Side-chain preferences of a nanobody modelled against glyoxal reductase

A protein surface that mixes greasy side chains, exposed backbone and arginines poses a difficult chemical problem, because a binder must cover the nonpolar parts without stranding polar groups away from water. The site considered here, on a glyoxal reductase from Pseudomonadota, was such a surface. All structures and binding outcomes described below were produced by computation, and none was measured.

Target sequence, possibly a single domain of the enzyme: MARHIGVSNFPVALVREAEGLSRAPLVTDQVEYHPYLSQAPLLEALRERGMALTAYCPLGQGGVLNDGTIAAIARDHDRTPAQVILRWHYQQPGVVAIPRSRRAEHVRANFDILGFSLSDEEMRRISGLARADGRVVNPAGLAPEWDNAG

Starting nanobody: QVQLVESGGGLVQPGGSLRLSCAASGFTLDDYNLPLIGWFRQAPGQGLEAVAAIEVIYDTIYYADSVKGRFTISRDNSKNTLYLQMNSLRAEDTAVYYCAAAILDISSGYGYEDYWGQGTLVTVSS

Predicted structure:
Amino acid sequence: MARHIGVSNFPVALVREAEGLSRAPLVTDQVEYHPYLSQAPLLEALRERGMALTAYCPLGQGGVLNDGTIAAIARDHDRTPAQVILRWHYQQPGVVAIPRSRRAEHVRANFDILGFSLSDEEMRRISGLARADGRVVNPAGLAPEWDNAG
Amino acid sequence: QVQLVESGGGLVQPGGSLRLSCAASGFTLDDYNLPLIGWFRQAPGQGLEAVAAIEVIYDTIYYADSVKGRFTISRDNSKNTLYLQMNSLRAEDTAVYYCAAAILDISSGYGYEDYWGQGTLVTVSS
């Protein structure tokens, strides 16, 4: 841990710039990531560099949790929409999305996602939900130039 | 290479006790990057049920309602072993019990990977 560093809110261009300047290996970039906000360009760049994406807002907002496609997949697996979204993160190489919790009911829900899998078709359906207005956290004056959707 | 090996299952009468063990290798149970470890069970003809789990960073423990007060999950970091103490066993506790973990390997650029033991059978019968 102490020998490695992470960054936050770095789009592809900033990851490349930081890599050239850092003396310590970069291991993660923490960005907003959920079914309504694609990170395909960043995931490719991080993968090429042996880095992980750490997702914040991994469940998005109420729109994502109430999405009809996610609800249908959740019914097919007898799971909640939140569990489907978390499982979708888990099945992506290089993505870290488990919210840590002091609450036992969240520990149950998070552990229970190990008990099922999404098909490749289900994964594509969820990833296909991304939309241009899907970003939840974009504070004025602090946001970098984000990557183009991919 | 990550491995989880369960032991301690067997035949026991109702009201009896068993302690299941899950010996871990290839990682340590006090690893900062081990967020979740615990026990599932699968009764004949049923799906997997989460029985008990530990969120490692906060040491937060979950128990299924069906086992609260009867089962205790614990770990011994010096032996790298997870335990499930099962008291006051009932016929409906009959199942194959699996140790499972979600292990983070952030240093390699991969997210979480699931690891499962082979299972140990617990039979509760007169």

Residues were numbered sequentially along each chain, without an antibody numbering scheme. In the starting model, binder L36, F40, A50, A53 and A100 surrounded target F111. CDR2 lay along target R100 to R103 and the adjoining helix, while CDR3 reached target Y90, V96 and I98.

The first design combined I57L in CDR2 with G109H in CDR3 and ranked about level with the start. Leucine rested against target R100 as isoleucine had, and histidine, like glycine, only grazed the target near M51 and G94. Neither mutation was kept.

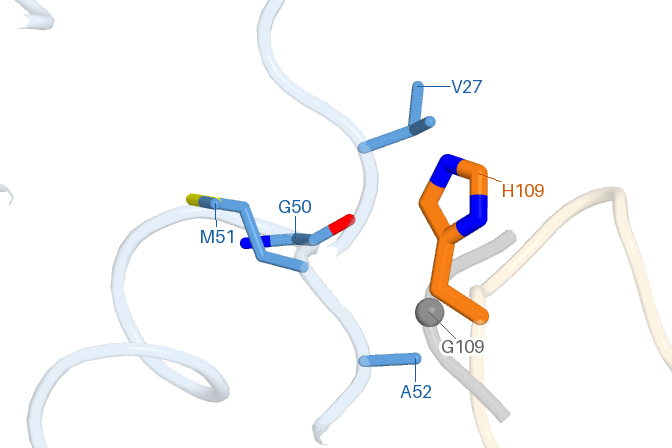
Binder G109H near target V27, G50, M51 and A52, with the old side chain in gray, the new one in orange and target residues in blue. Here and below, any dashes link polar atoms that lie close in one sampled model; the text counts only contacts that most of the models share.

G111R, in CDR3, came out ahead in the prediction and became the best design so far. The glycine had skimmed target G94 to V96, whereas arginine lay against target P93. Its neighbours also engaged: binder G109 formed a main-chain hydrogen bond with target G94, binder Y110 met the same residue, and binder Y112 bonded to the backbone of target I98. Replacing a flexible glycine may have settled CDR3 against this loop.

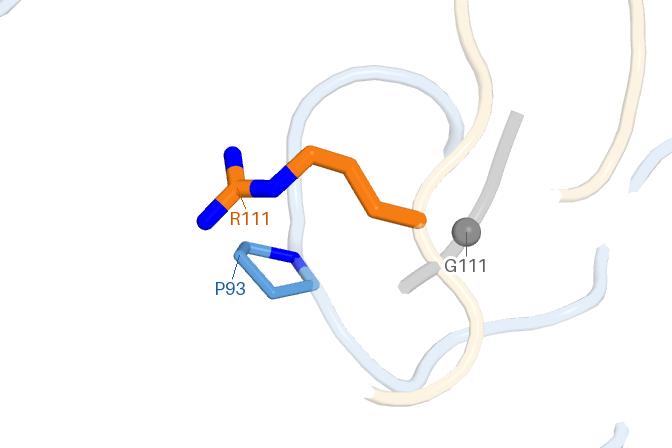
Binder G111R beside target P93, with the old binder laid onto the new pose.

With L104I in CDR3, the design ranked worse and was set aside. Both isomers contacted target V96, but binder Y110 lost its packing against target G94. Isoleucine branches closer to the backbone, which may have shifted the rest of the loop.

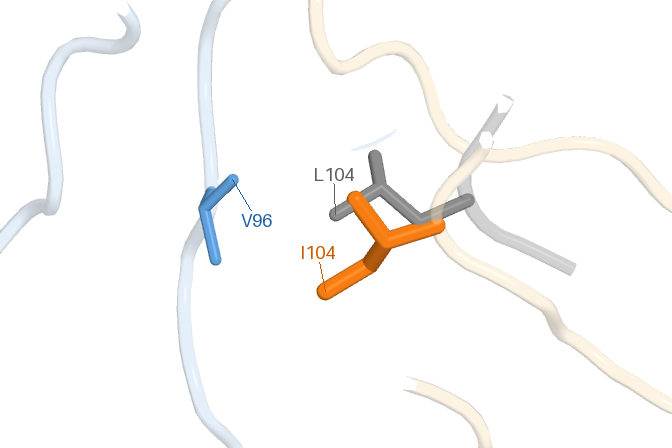
Binder L104I beside target V96.

The CDR2 pair E55N and Y58F fell far behind in the prediction. Binder E55 had formed a salt bridge with target R100 and touched target V107, while binder Y58 had lain along target R100 to R102. The mutations removed a charge and a hydroxyl, but the variant could not be placed reliably on the target, leaving the cause unresolved.

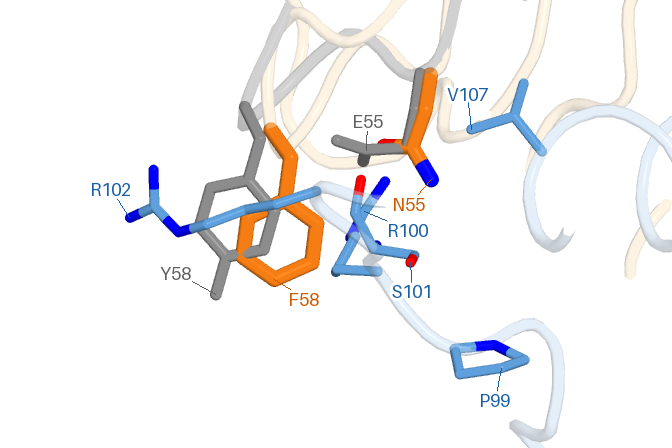
Binder E55N and Y58F laid onto the earlier design's pose, near target R100, S101, R102 and V107.

Y32D and L36I, both in CDR1, together ranked better and were carried forward. Isoleucine kept the leucine's contacts with target N110 and F111 and added target V107. Position 32 gave up a backbone hydrogen bond to target R100 and made no lasting contact. Elsewhere, binder A100 and W116 gained contacts with target F111 and G115, respectively, while binder L104 left target V96. Fuller coverage of the helical patch was a plausible cause, although neither mutation was tested alone.

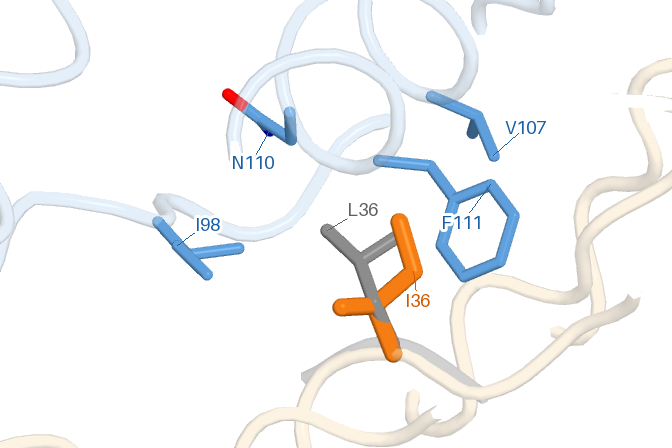
Binder L36I among target I98, V107, N110 and F111.

A design carrying I36V and G38R in CDR1 ranked far worse, and its position on the target was uncertain. Binder G38 had sat at the very edge of target F111. Arginine probably brought too much bulk and charge there, although shortening binder I36 could also have loosened the packing.

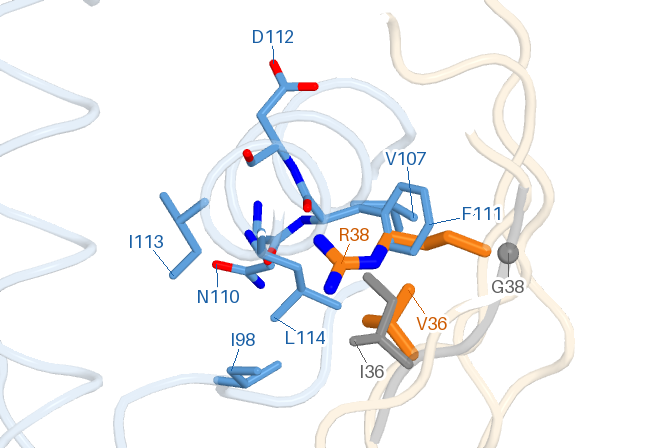
Binder I36V and G38R laid onto the earlier design's pose, near target V107, N110, F111 and L114.

G38E alone came out far behind, again without a dependable bound structure. This mutation isolated the glycine bordering target F111. Since designs with either charge there fared badly, the likely problem was lack of room or the cost of burying a charged group.

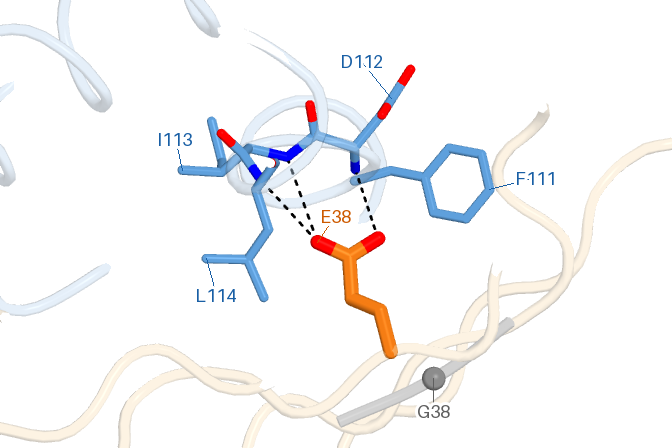
Binder G38E near target F111, D112, I113 and L114.

E55N and Y58F were then made in the background containing D32 and I36, where they ranked far worse. Phenylalanine preserved the tyrosine's contacts with target R100 to R102, but asparagine only brushed target V107, against which glutamate had packed. Binder T60 gained a hydrogen bond to the backbone of target R102, and binder W116 lost target G115. The shorter, neutral residue at 55 seemed the likelier cause, though the missing hydroxyl could not be excluded.

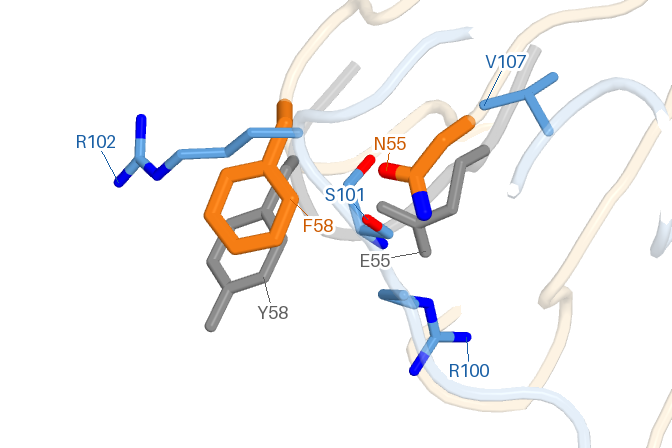
Binder E55N and Y58F with target R100, S101, R102 and V107.

Pairing T60D in CDR2 with S107Y in CDR3 put the design far behind in the prediction. Threonine had hydrogen-bonded to the backbone of target S101 and fitted against target R102, R103 and V107. Aspartate bonded to the backbone of target R102 and packed only on that residue, suggesting that its charge did not make up for the lost fit. Binder position 107 made no stable contact in either form.

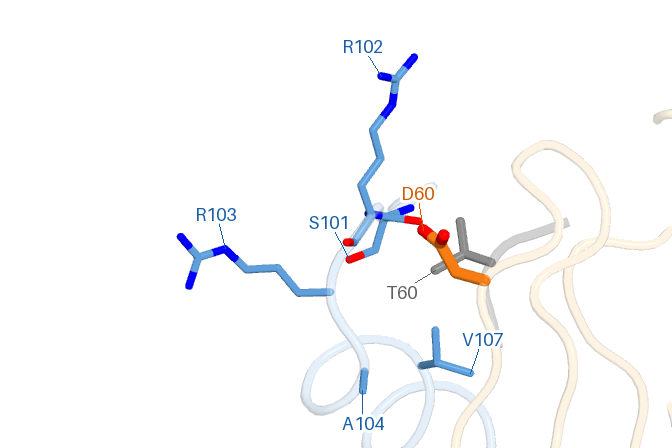
Binder T60D beside target S101, R102, R103, A104 and V107.

The CDR2 mutation A53F ranked far worse. Alanine had sat directly against target F111, and the variant yielded no trustworthy placement. The target's ring apparently filled this space already, leaving too little for another.

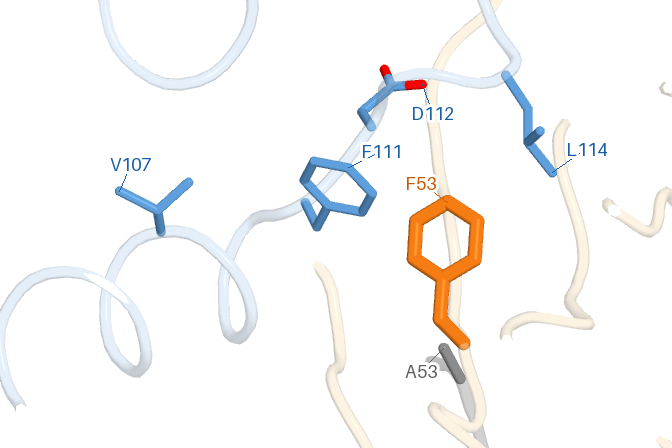
Binder A53F near target V107, F111, D112 and L114.

I36L in CDR1, made with Y110H in CDR3, came out behind. Histidine retained the tyrosine's contacts with target M51, A52 and G94, including the main-chain hydrogen bond. The restored leucine lost target V107, binder W116 lost target G115, and binder L104 regained target V96. This reversal of earlier changes supported a preference for isoleucine at 36, without ruling out a cost from histidine.

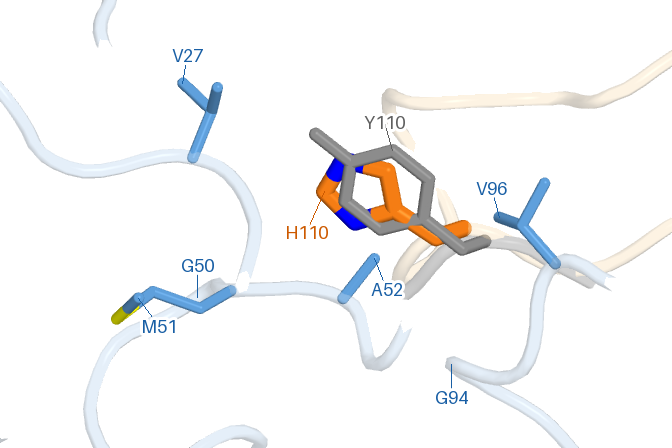
Binder Y110H beside target M51, A52, G94 and V96.

The design with I57D in CDR2 and E113R in CDR3 ranked better, becoming the best design so far. Aspartate stayed against target R100 and added a salt bridge that isoleucine could not make. Position 113 only grazed target Y90 before and after. The new charge pair offered the simplest explanation, but the two mutations were not separated.

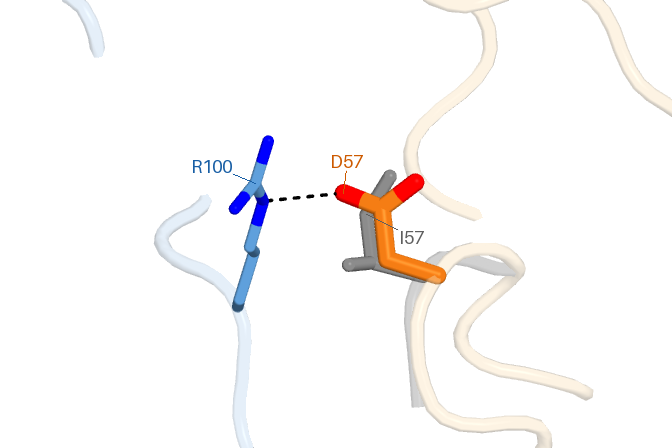
Binder I57D beside target R100.

Y62Q, in CDR2, came out behind in the prediction. Glutamine kept the contacts with target V107 and R108 and added target A104. In CDR3, binder Y110 gained target V96 while binder Y112 lost its packing on target A97. The contacts did not clearly explain the result, though a flat ring may cover the helix better than a flexible amide.

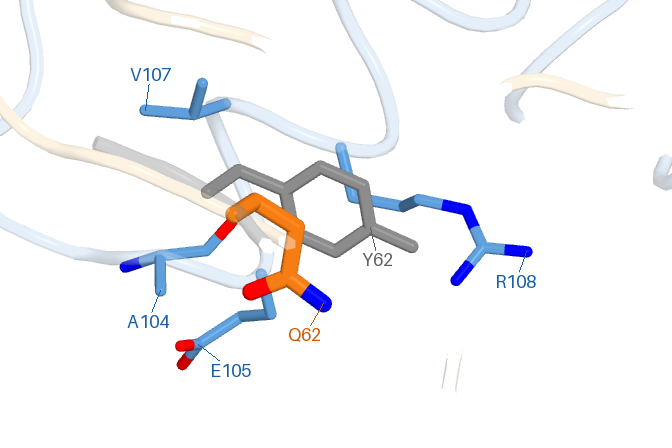
Binder Y62Q beside target A104, E105, V107 and R108.

The CDR3 mutation G109Y left the ranking essentially unchanged and was not retained. Tyrosine preserved the main-chain bond to target G94, hydrogen-bonded to the backbones of target R47 and M51, and lay against target R47, G50, P93 and G94. Binder Y110 meanwhile lost target M51. Additional contacts thus brought no evident gain in predicted binding.

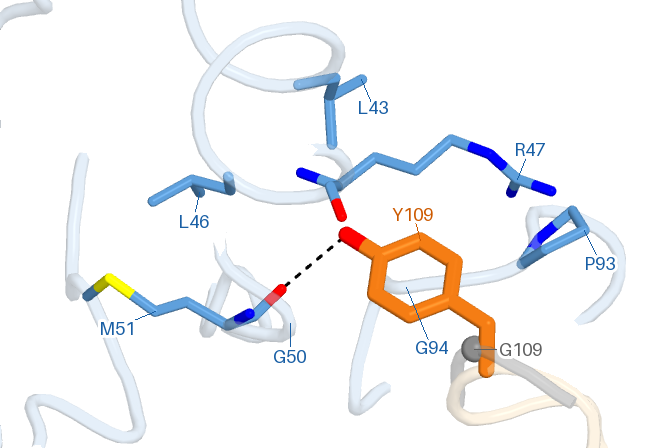
Binder G109Y among target R47, G50, M51, P93 and G94.

Reversing a CDR3 charge with D114K made the design rank worse. Aspartate had formed a salt bridge with target R87 and a hydrogen bond with target Y90. Lysine instead reached target L114 and bonded to its backbone, while binder W116 lost contact with that leucine. Lysine also put a positive charge near target R87, so repulsion probably replaced attraction.

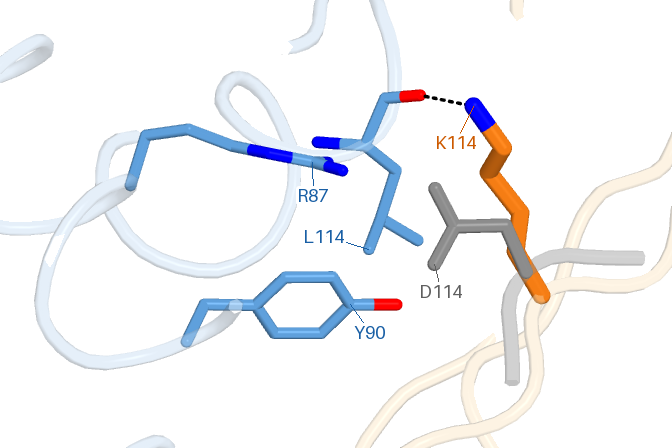
Binder D114K with target R87, Y90 and L114.

E55D and T60V, both in CDR2, came out behind. The shorter acid hydrogen-bonded to the backbone of target S101 but no longer packed against target R100 or V107. Valine matched the threonine's packing but, lacking a hydroxyl, lost its bond to target S101. Binder Y112 also slipped off target A97. Either mutation could have been responsible.

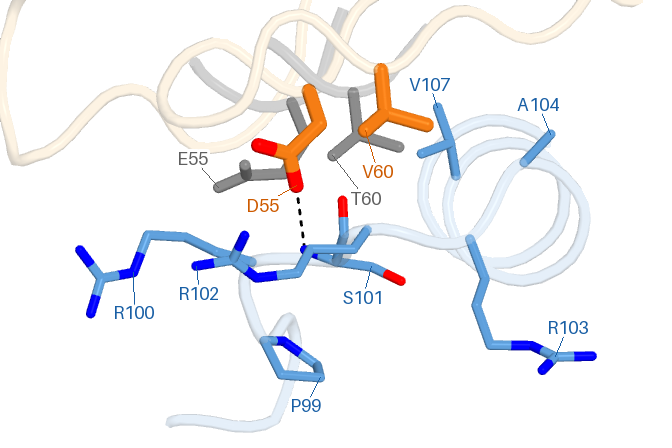
Binder E55D and T60V near target R100, S101, R102, R103 and V107.

With I61F in CDR2, the design ranked neither better nor worse, and isoleucine was retained. Both side chains made only glancing contact with target A104, suggesting that this position contributed little to the interface.

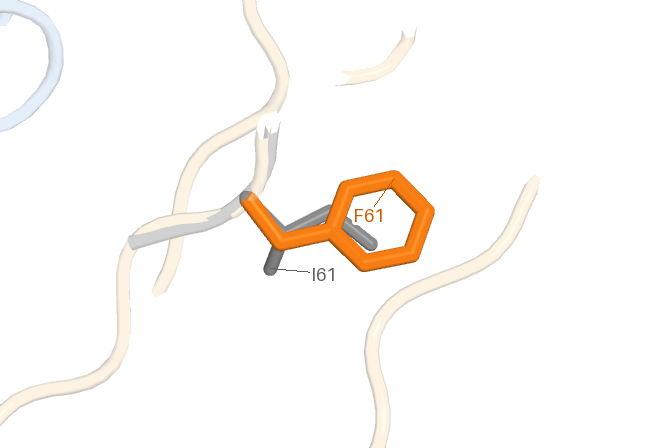
Binder I61F, with no target residue close enough to be drawn.

Combining Y58G with T60V in CDR2 gave a design that ranked worse. Glycine gave up the ring's contacts with target R100 to R102, and valine again lacked the bond to target S101. Binder Y112 lost both its packing and its hydrogen bond at target A97. The cost of removing the ring could not be separated from that of replacing threonine.

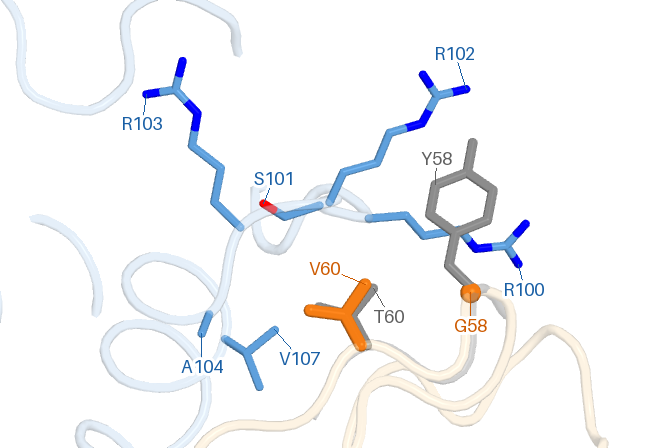
Binder Y58G and T60V near target R100, S101, R102, R103 and V107.

The best design overall carried Y32D, L36I, I57D, G111R and E113R. It came out far ahead of the start in the prediction, with a confidently modelled interface.

Its sequence: QVQLVESGGGLVQPGGSLRLSCAASGFTLDDDNLPIIGWFRQAPGQGLEAVAAIEVDYDTIYYADSVKGRFTISRDNSKNTLYLQMNSLRAEDTAVYYCAAAILDISSGYRYRDYWGQGTLVTVSS

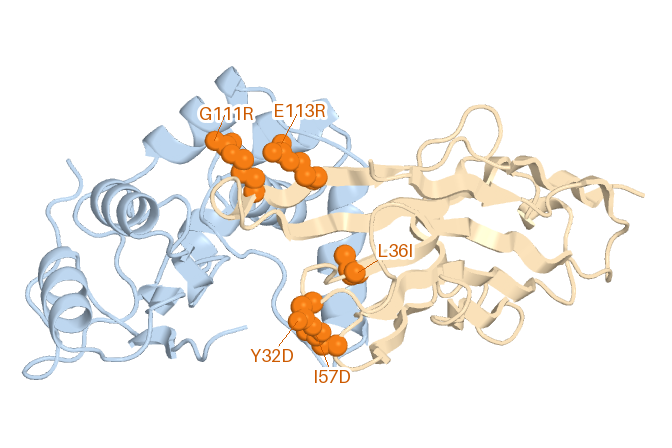
The whole final complex, with the target in pale blue, the binder in pale orange and side chains that differ from the start as orange spheres.

Taken together, the predictions favored a close-fitting nonpolar cradle for target F111. It consisted of isoleucine at binder position 36, F40, and alanines at 50, 53 and 100, with glycine at 38 leaving room. Along the target's arginine-rich loop and adjoining helix, they favored a CDR2 with a long acid at 55, aspartate at 57, tyrosines at 58 and 62, and threonine at 60 for both packing and hydrogen bonding. Of these CDR2 preferences, only the one at 62 rested on a single mutation.

In CDR3, the preferred design had leucine at 104, arginine at 111 against target P93, hydrogen bonds from binder G109, Y110 and Y112 to the target's backbone, and an acid at 114 facing target R87. The predictions argued against bulk at binder position 53, large or charged residues at 38, a positive charge at 114, and designs that trimmed the contacting side chains of CDR2. Larger rings at binder positions 61 and 109 offered no predicted advantage.